# Tuning a minibinder for 2'-deoxynucleoside 5'-phosphate N-hydrolase 1

The target is bacterial 2'-deoxynucleoside 5'-phosphate N-hydrolase 1.

Target sequence: MKTRWFVSHSSHSEDTTPIFFHALQKFDEENKRLEIVWPPHEPIELAARKIELEHCQLVIAEVSMASTGSGIDLGLAYAAKIPVIAFHQGTGVISPIVPSIATSIHVYLTEEHILKVLATLA

Starting minibinder: MSFRSSSEEFEEELERLAEEAEEHARQGNEEAVRRIIREIVDKFAPKGFISVYEYVQRLQTILERISQ

Predicted starting complex, target first:
Amino acid sequence: MKTRWFVSHSSHSEDTTPIFFHALQKFDEENKRLEIVWPPHEPIELAARKIELEHCQLVIAEVSMASTGSGIDLGLAYAAKIPVIAFHQGTGVISPIVPSIATSIHVYLTEEHILKVLATLA
Amino acid sequence: MSFRSSSEEFEEELERLAEEAEEHARQGNEEAVRRIIREIVDKFAPKGFISVYEYVQRLQTILERISQ
Repeated sequence: MKTRWFVSHSSHSEDTTPIFFHALQKFDEENKRLEIVWPPHEPIELAARKIELEHCQLVIAEVSMASTGSGIDLGLAYAAKIPVIAFHQGTGVISPIVPSIATSIHVYLTEEHILKVLATLA
Repeated sequence: MSFRSSSEEFEEELERLAEEAEEHARQGNEEAVRRIIREIVDKFAPKGFISVYEYVQRLQTILERISQ
């Protein structure tokens, strides 16, 4: 049985925080017992997104930029009692909802910072 | 040996590093500030506390001011 991690991020996160995505992709490739769930960019039915998240054991959240979609993911995780592990690039303002929901908040400057944290979660 | 909690030792070490970086910033030494930010993240970010973010943000703001 594979462990499933739901990834929450803002719609612009691939452009603004590319090392987060590269680290997760690398970790996924190296860990055969892990399945990373990437939600689609386009708005979809919230019910389907909720179901997908509820089948995960963990939410990995990139929180450098606040967005409505990523904020909804955090709310869904909270309601489902699924832990949220947040990552922030160390610049900009962190949304106040993040410290209220996240189990932990990890600043990163490099891909290695992210990979080290992910290794402690697997 | 200190009998303080590990949380108190952690915060004291972060504050010492931040003060050291701020002194380098007053001297215009951008490279030293960047090294200390990296050291803070390397050593303390795996613990996952919001205070680590707050120290990094504090020092990044200072670095931006002395960079231009």

All structures and effects on binding here are computational predictions, not measurements.

## The binder's loop and third helix

The first variant is F49I, and its predicted effect on binding is strongly unfavorable. The binder's loop residue Phe49 only grazes the target's Ile105, and isoleucine does the same, so the contacts don't explain the drop. The starting design remains the incumbent, the design to beat.

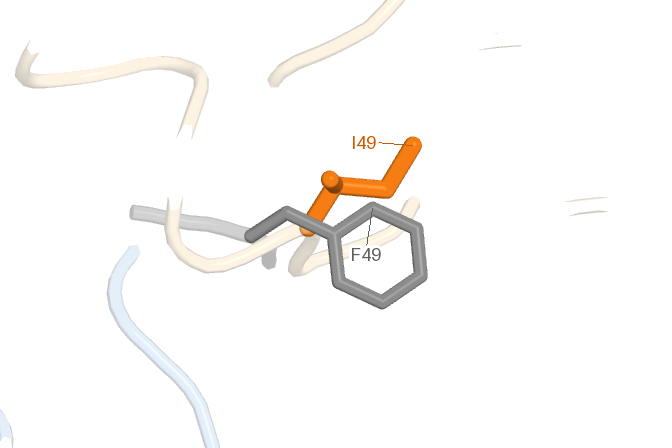
F49I, with no target residue near enough to draw; close-ups show the old side chain in gray, the new one in orange and target residues in blue. Throughout, dashed lines are the polar contacts of just the one model drawn; the text follows the consensus of the predictions, so the two can differ.

Checked in silico, V56I looks like a binder downgrade. Val56, on the binder's third helix, rests against the target's Val107, as does isoleucine. The spot may have little room for an extra carbon, and valine stays.

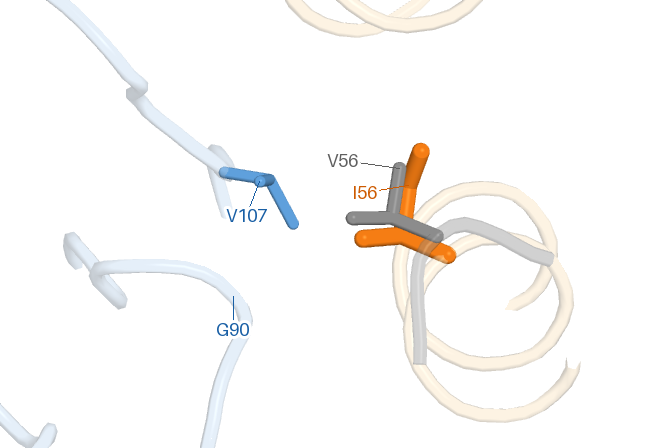
V56I beside the target's Gly90 and Val107.

Here's the deal with R4L+I50Y: it is predicted to bind better, and becomes the incumbent. Binder position 4 has no lasting target contact as arginine or leucine. On the third helix, Ile50 lies against the target's Ile94 and Ile105, and tyrosine keeps both while reaching Pro99. A broad ring covering more of this hydrophobic patch is the likely explanation, though neither mutation is tested alone.

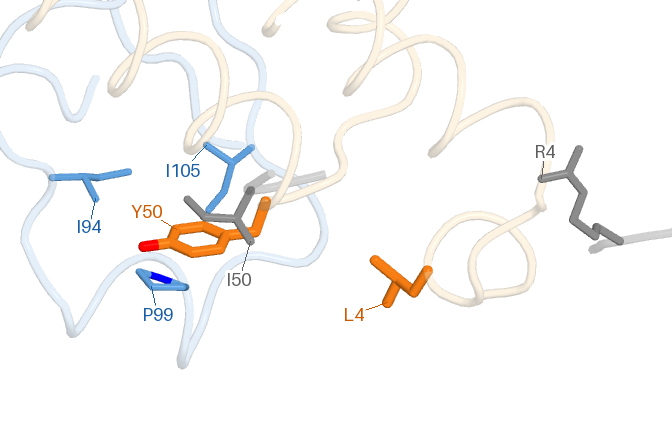
R4L+I50Y, with the target's Ile94, Pro99 and Ile105.

For F49Q+V56A, the computed effect is strongly unfavorable. The incumbent's Phe49 brushes the target's Ile105 and its Val56 meets Val107, but the variant cannot be placed reliably on the target. Both mutations remove hydrophobic surface, and either could be responsible.

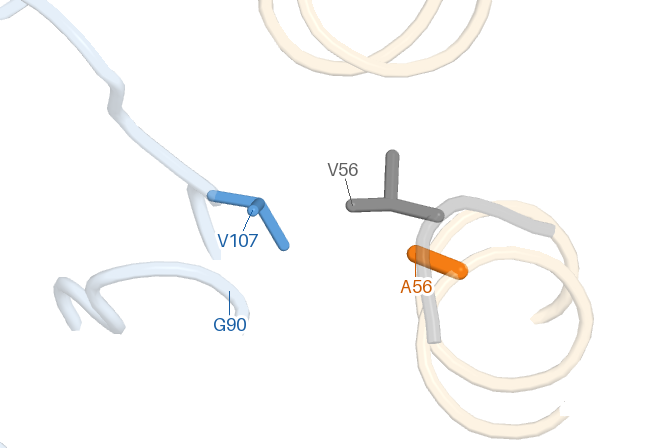
V56A with the target's Gly90 and Val107.

In silico, V41A+F49W looks like a major downgrade. Val41, on the binder's second helix, nestles against the target's Val107, Leu109 and His113, while alanine reaches only Leu109. Tryptophan at 49 skims Ile105 just as phenylalanine does. The lost packing is a plausible cause, but position 49 has already proved sensitive by itself.

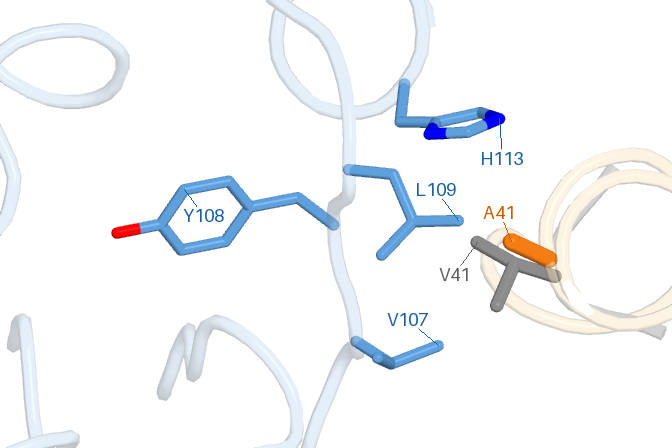
V41A with the target's Val107, Tyr108, Leu109 and His113.

V56F+Q57E is predicted to bind far worse. In the incumbent, Val56 sits on the target's Val107 and Gln57 hydrogen-bonds to the backbone of Gly92. The variant has no dependable bound arrangement. Phenylalanine may be too bulky, and glutamate lacks glutamine's hydrogen-bond donor, but their effects can't be separated.

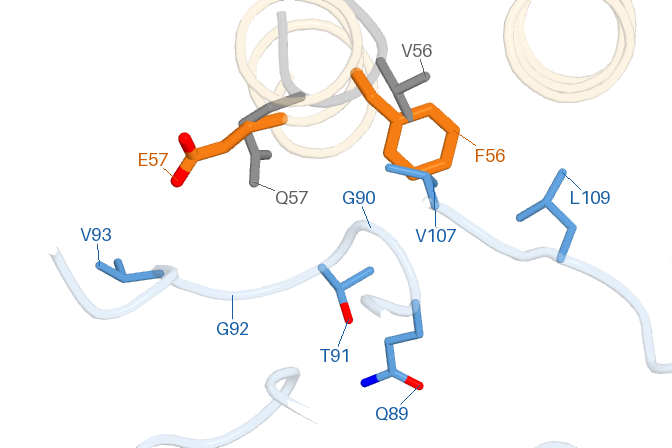
V56F+Q57E with the target's Gln89 through Val93, Val107 and Leu109.

## The second helix and the target's Leu109

The modelled effect of I37P+K47E is strongly unfavorable. The binder's Ile37 and Lys47 make only glancing contact with the target's Leu109 and His106, respectively, and the variant's placement is uncertain. Proline could disrupt the second helix, although the charge reversal at 47 may also contribute.

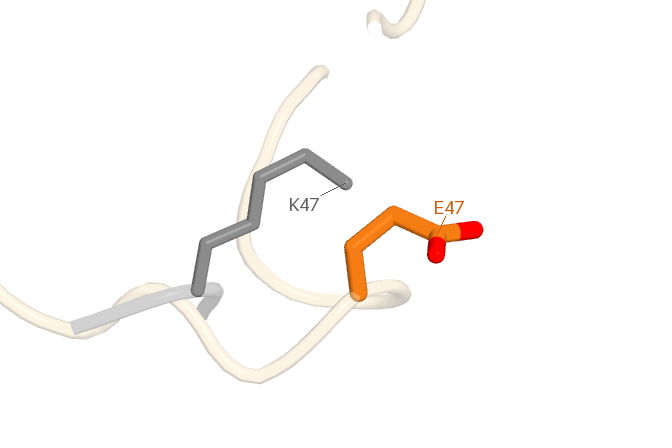
K47E, with the variant laid onto the earlier design's pose and no target residue close enough to draw.

Checked computationally, I37L+V41I looks like a large downgrade. Leucine at 37 gives up the faint contact with the target's Leu109, while isoleucine at 41 still meets Val107, Leu109 and His113. Elsewhere, the binder's Arg38 leaves Leu109 and its Gln60 leaves the target's Thr91. These modest changes in shape may shift how the helices sit.

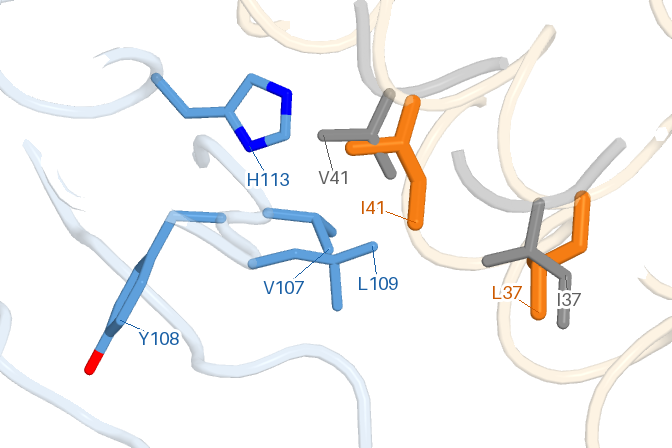
I37L+V41I with the target's Val107, Tyr108, Leu109 and His113.

The story with R38M+V41L is that predicted binding is far worse. The incumbent's Arg38 leans on the target's Leu109 and His113, and methionine keeps only His113. Leucine at 41 retains valine's partners. The lost Leu109 contact or a poorer fit at 41 could each account for the result.

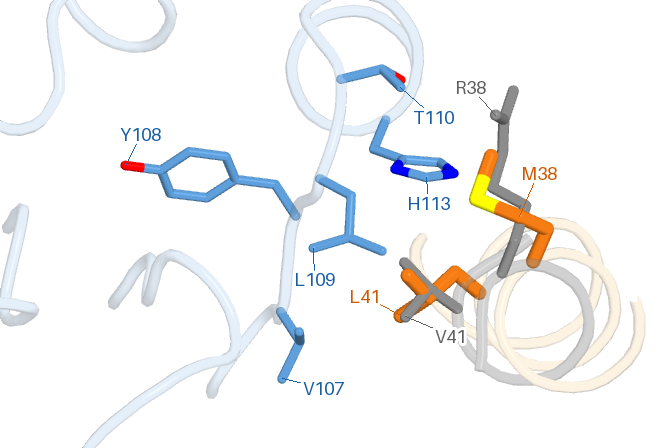
R38M+V41L with the target's Val107 through Thr110 and His113.

For I37A+F49M, the predicted effect is again strongly unfavorable, with no reliable placement on the target. The binder's Ile37 and Phe49 hardly reach the target's Leu109 and Ile105. They may matter more for supporting the binder's own shape, which would fit the other variants at these positions.

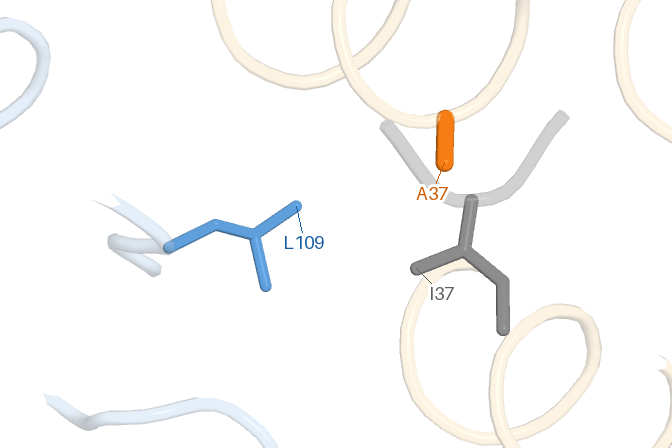
I37A near the target's Leu109.

## The target's Gly90 loop and His113

In silico, Q60F looks like a binder upgrade, and it becomes the incumbent. Gln60, on the binder's third helix, rests on the target's Thr91. Phenylalanine keeps that contact and adds Gly90 and Leu109. Glycine leaves the backbone exposed, so a flat ring can plausibly lie against this loop while meeting the hydrophobic leucine.

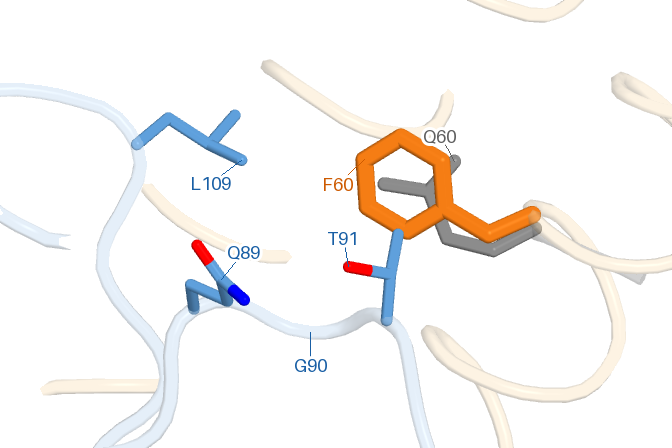
Q60F with the target's Gln89, Gly90, Thr91 and Leu109.

D42Q is expected to bind far worse. Asp42, on the binder's second helix, hydrogen-bonds to the target's His113, and with glutamine the complex can no longer be modelled with confidence. Glutamine can form hydrogen bonds too, so aspartate's shorter reach or negative charge is probably what counts.

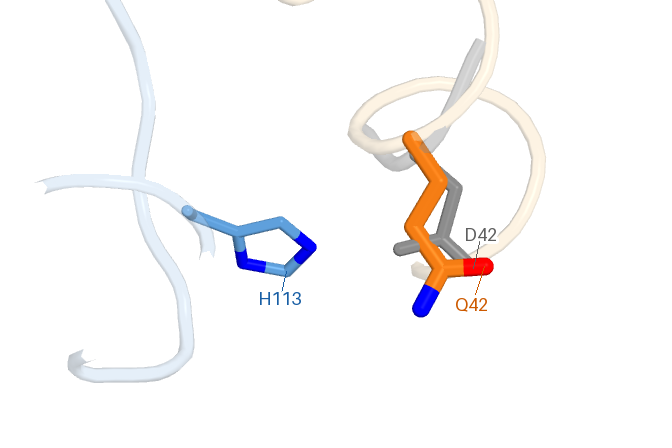
D42Q near the target's His113, with the variant laid onto the earlier design's pose.

The computed effect of P46E+Q57N is favorable, making it the new incumbent. The binder's Pro46 only brushes the target's His106 and Val117, whereas Glu46 makes a backbone hydrogen bond to His106 and lies against Thr120. Unlike proline, glutamate has a backbone NH to offer. At 57, the shorter asparagine keeps glutamine's hydrogen bond to the target's Gly92 backbone and also bonds to that of Gly90. Either change, or both, could supply the gain.

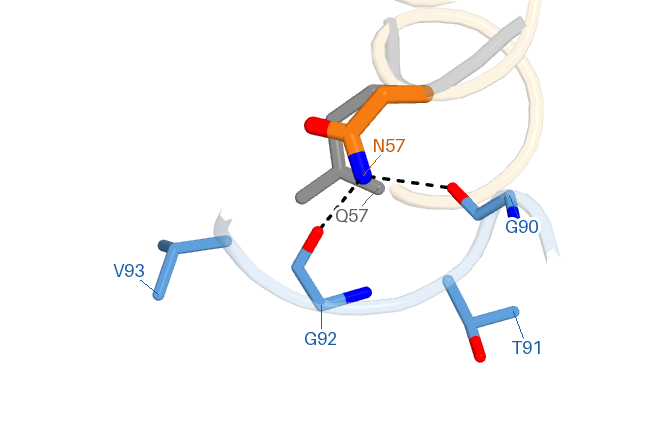
Q57N with the target's Gly90, Thr91, Gly92 and Val93.

## Surface positions and the interface rim

Checked in silico, Q27A+E39R looks like a wash. These positions, on the binder's first and second helices, have no persistent target contact before or after, which probably explains why even a charge reversal is tolerated. The incumbent stays.

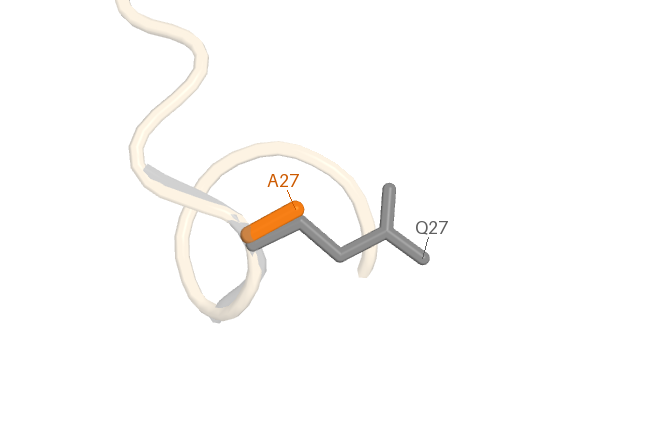
Q27A, with no target residue close enough to draw.

Here's how K47Y+N57T fares: predicted binding is far worse. The binder's Lys47 skims the target's Ser104 and His106, and tyrosine skims only His106. Threonine at 57 loses the hydrogen bonds to the Gly90 and Gly92 backbone, merely grazing Gly90. Its short, branched side chain probably can't stand in for the amide, though tyrosine may share the blame.

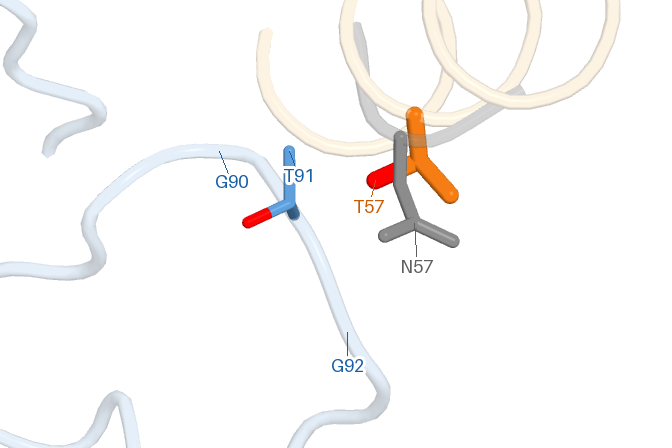
N57T with the target's Gly90, Thr91 and Gly92.

For F3Q+R38E, the predicted effect is roughly neutral, so neither mutation is kept. Binder position 3 makes no regular target contact in either form, and Glu38 rests on the target's Leu109 as arginine does.

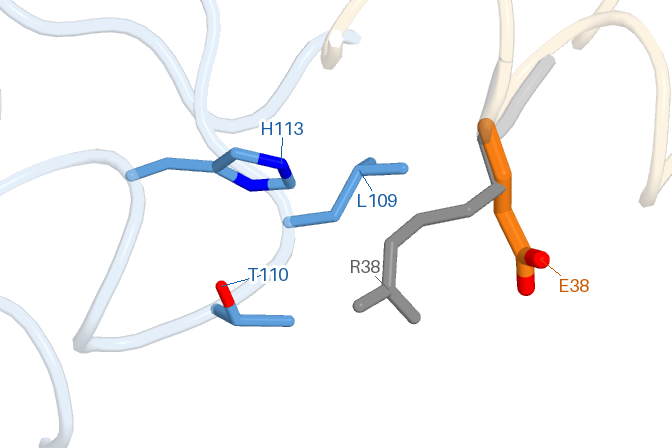
R38E with the target's Leu109, Thr110 and His113.

Modelled alone, R38E also looks like a wash and is not adopted. The contact with the target's Leu109 survives the charge reversal, suggesting that it relies on the side chain's carbon stem rather than its charged tip.

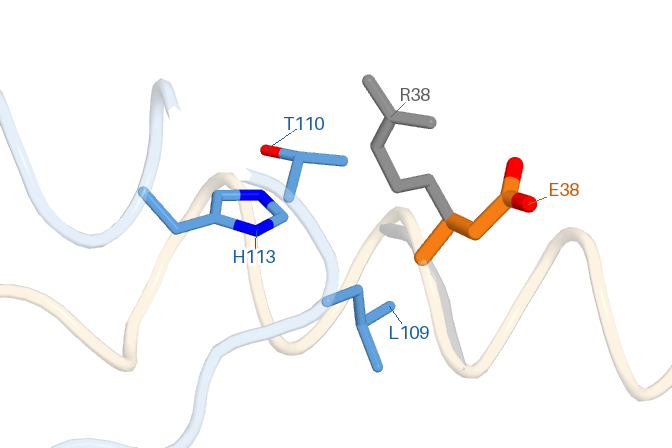
R38E on its own, beside the target's Leu109, Thr110 and His113.

F3Q+Y55A is predicted to bind about the same, leaving the incumbent in place. Neither binder position engages the target consistently, before or after. The binder's nearby Tyr53 loses its contact with the target's Val107, at no evident cost.

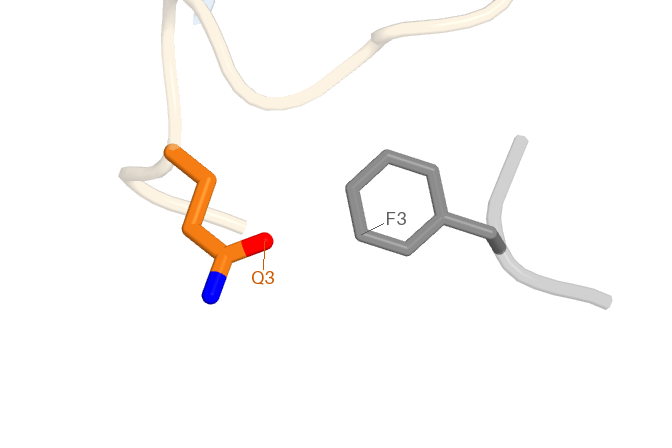
F3Q, with the old binder laid onto the new pose and no target residue close enough to draw.

The computed effect of K47S is about neutral, and it is not carried forward. Serine at this binder position still brushes the target's His106 but no longer Ser104, and the binder's Glu46 loses its backbone hydrogen bond to His106. Neither that bond nor the lysine appears essential.

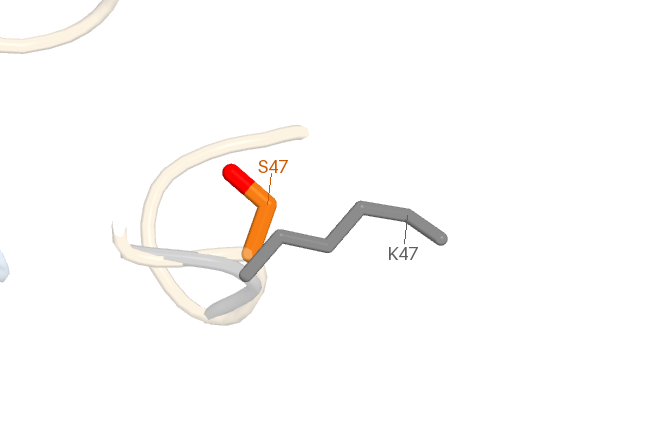
K47S, with no target residue close enough to draw.

## What this target wants

The best design carries R4L+P46E+I50Y+Q57N+Q60F. It is predicted to bind far better than the starting design, with a confidently modelled interface.

Final sequence: MSFLSSSEEFEEELERLAEEAEEHARQGNEEAVRRIIREIVDKFAEKGFYSVYEYVNRLFTILERISQ

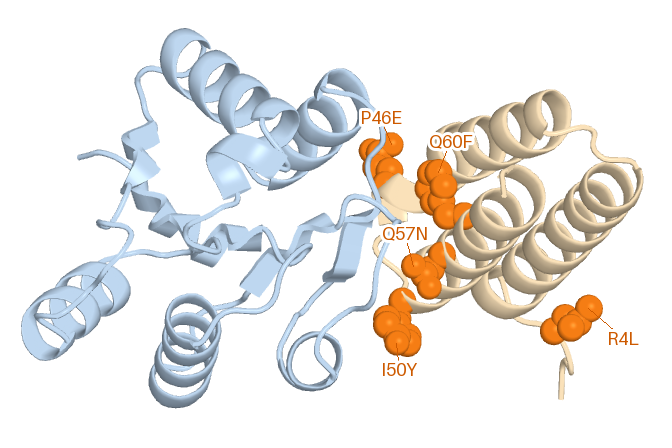
The final complex, with the target in pale blue, the binder in pale orange and side chains that differ from the start as orange spheres.

The predictions favor aromatic rings on the binder's third helix: Tyr50 over the target's Ile94, Pro99 and Ile105, and Phe60 against Gly90, Thr91 and Leu109. Between them, Tyr53, never mutated here, contacts the target's His88, Ile94 and Val107 and hydrogen-bonds to the backbone of Gly92 and Ile94. Around the target's Val107, the preference is for compact valines at binder positions 41 and 56. Every variant replacing either scores worse, though only V56I is tested alone.

On the polar side, the models favor Asp42 for the target's His113 and an amide at 57, asparagine in the best design, for the Gly90 and Gly92 backbone. The binder's Ala45, Glu46 and Gly48 add backbone hydrogen bonds along the target's Ile105 and His106 strand, with Glu46 also reaching Thr120.

The predictions argue against swapping Asp42 for glutamine, resizing the valines or disturbing Phe49 and probably Ile37, however slight those last two residues' contacts look. They leave more freedom at binder positions 3, 27, 39 and 55, and tolerate glutamate at 38 and serine at 47.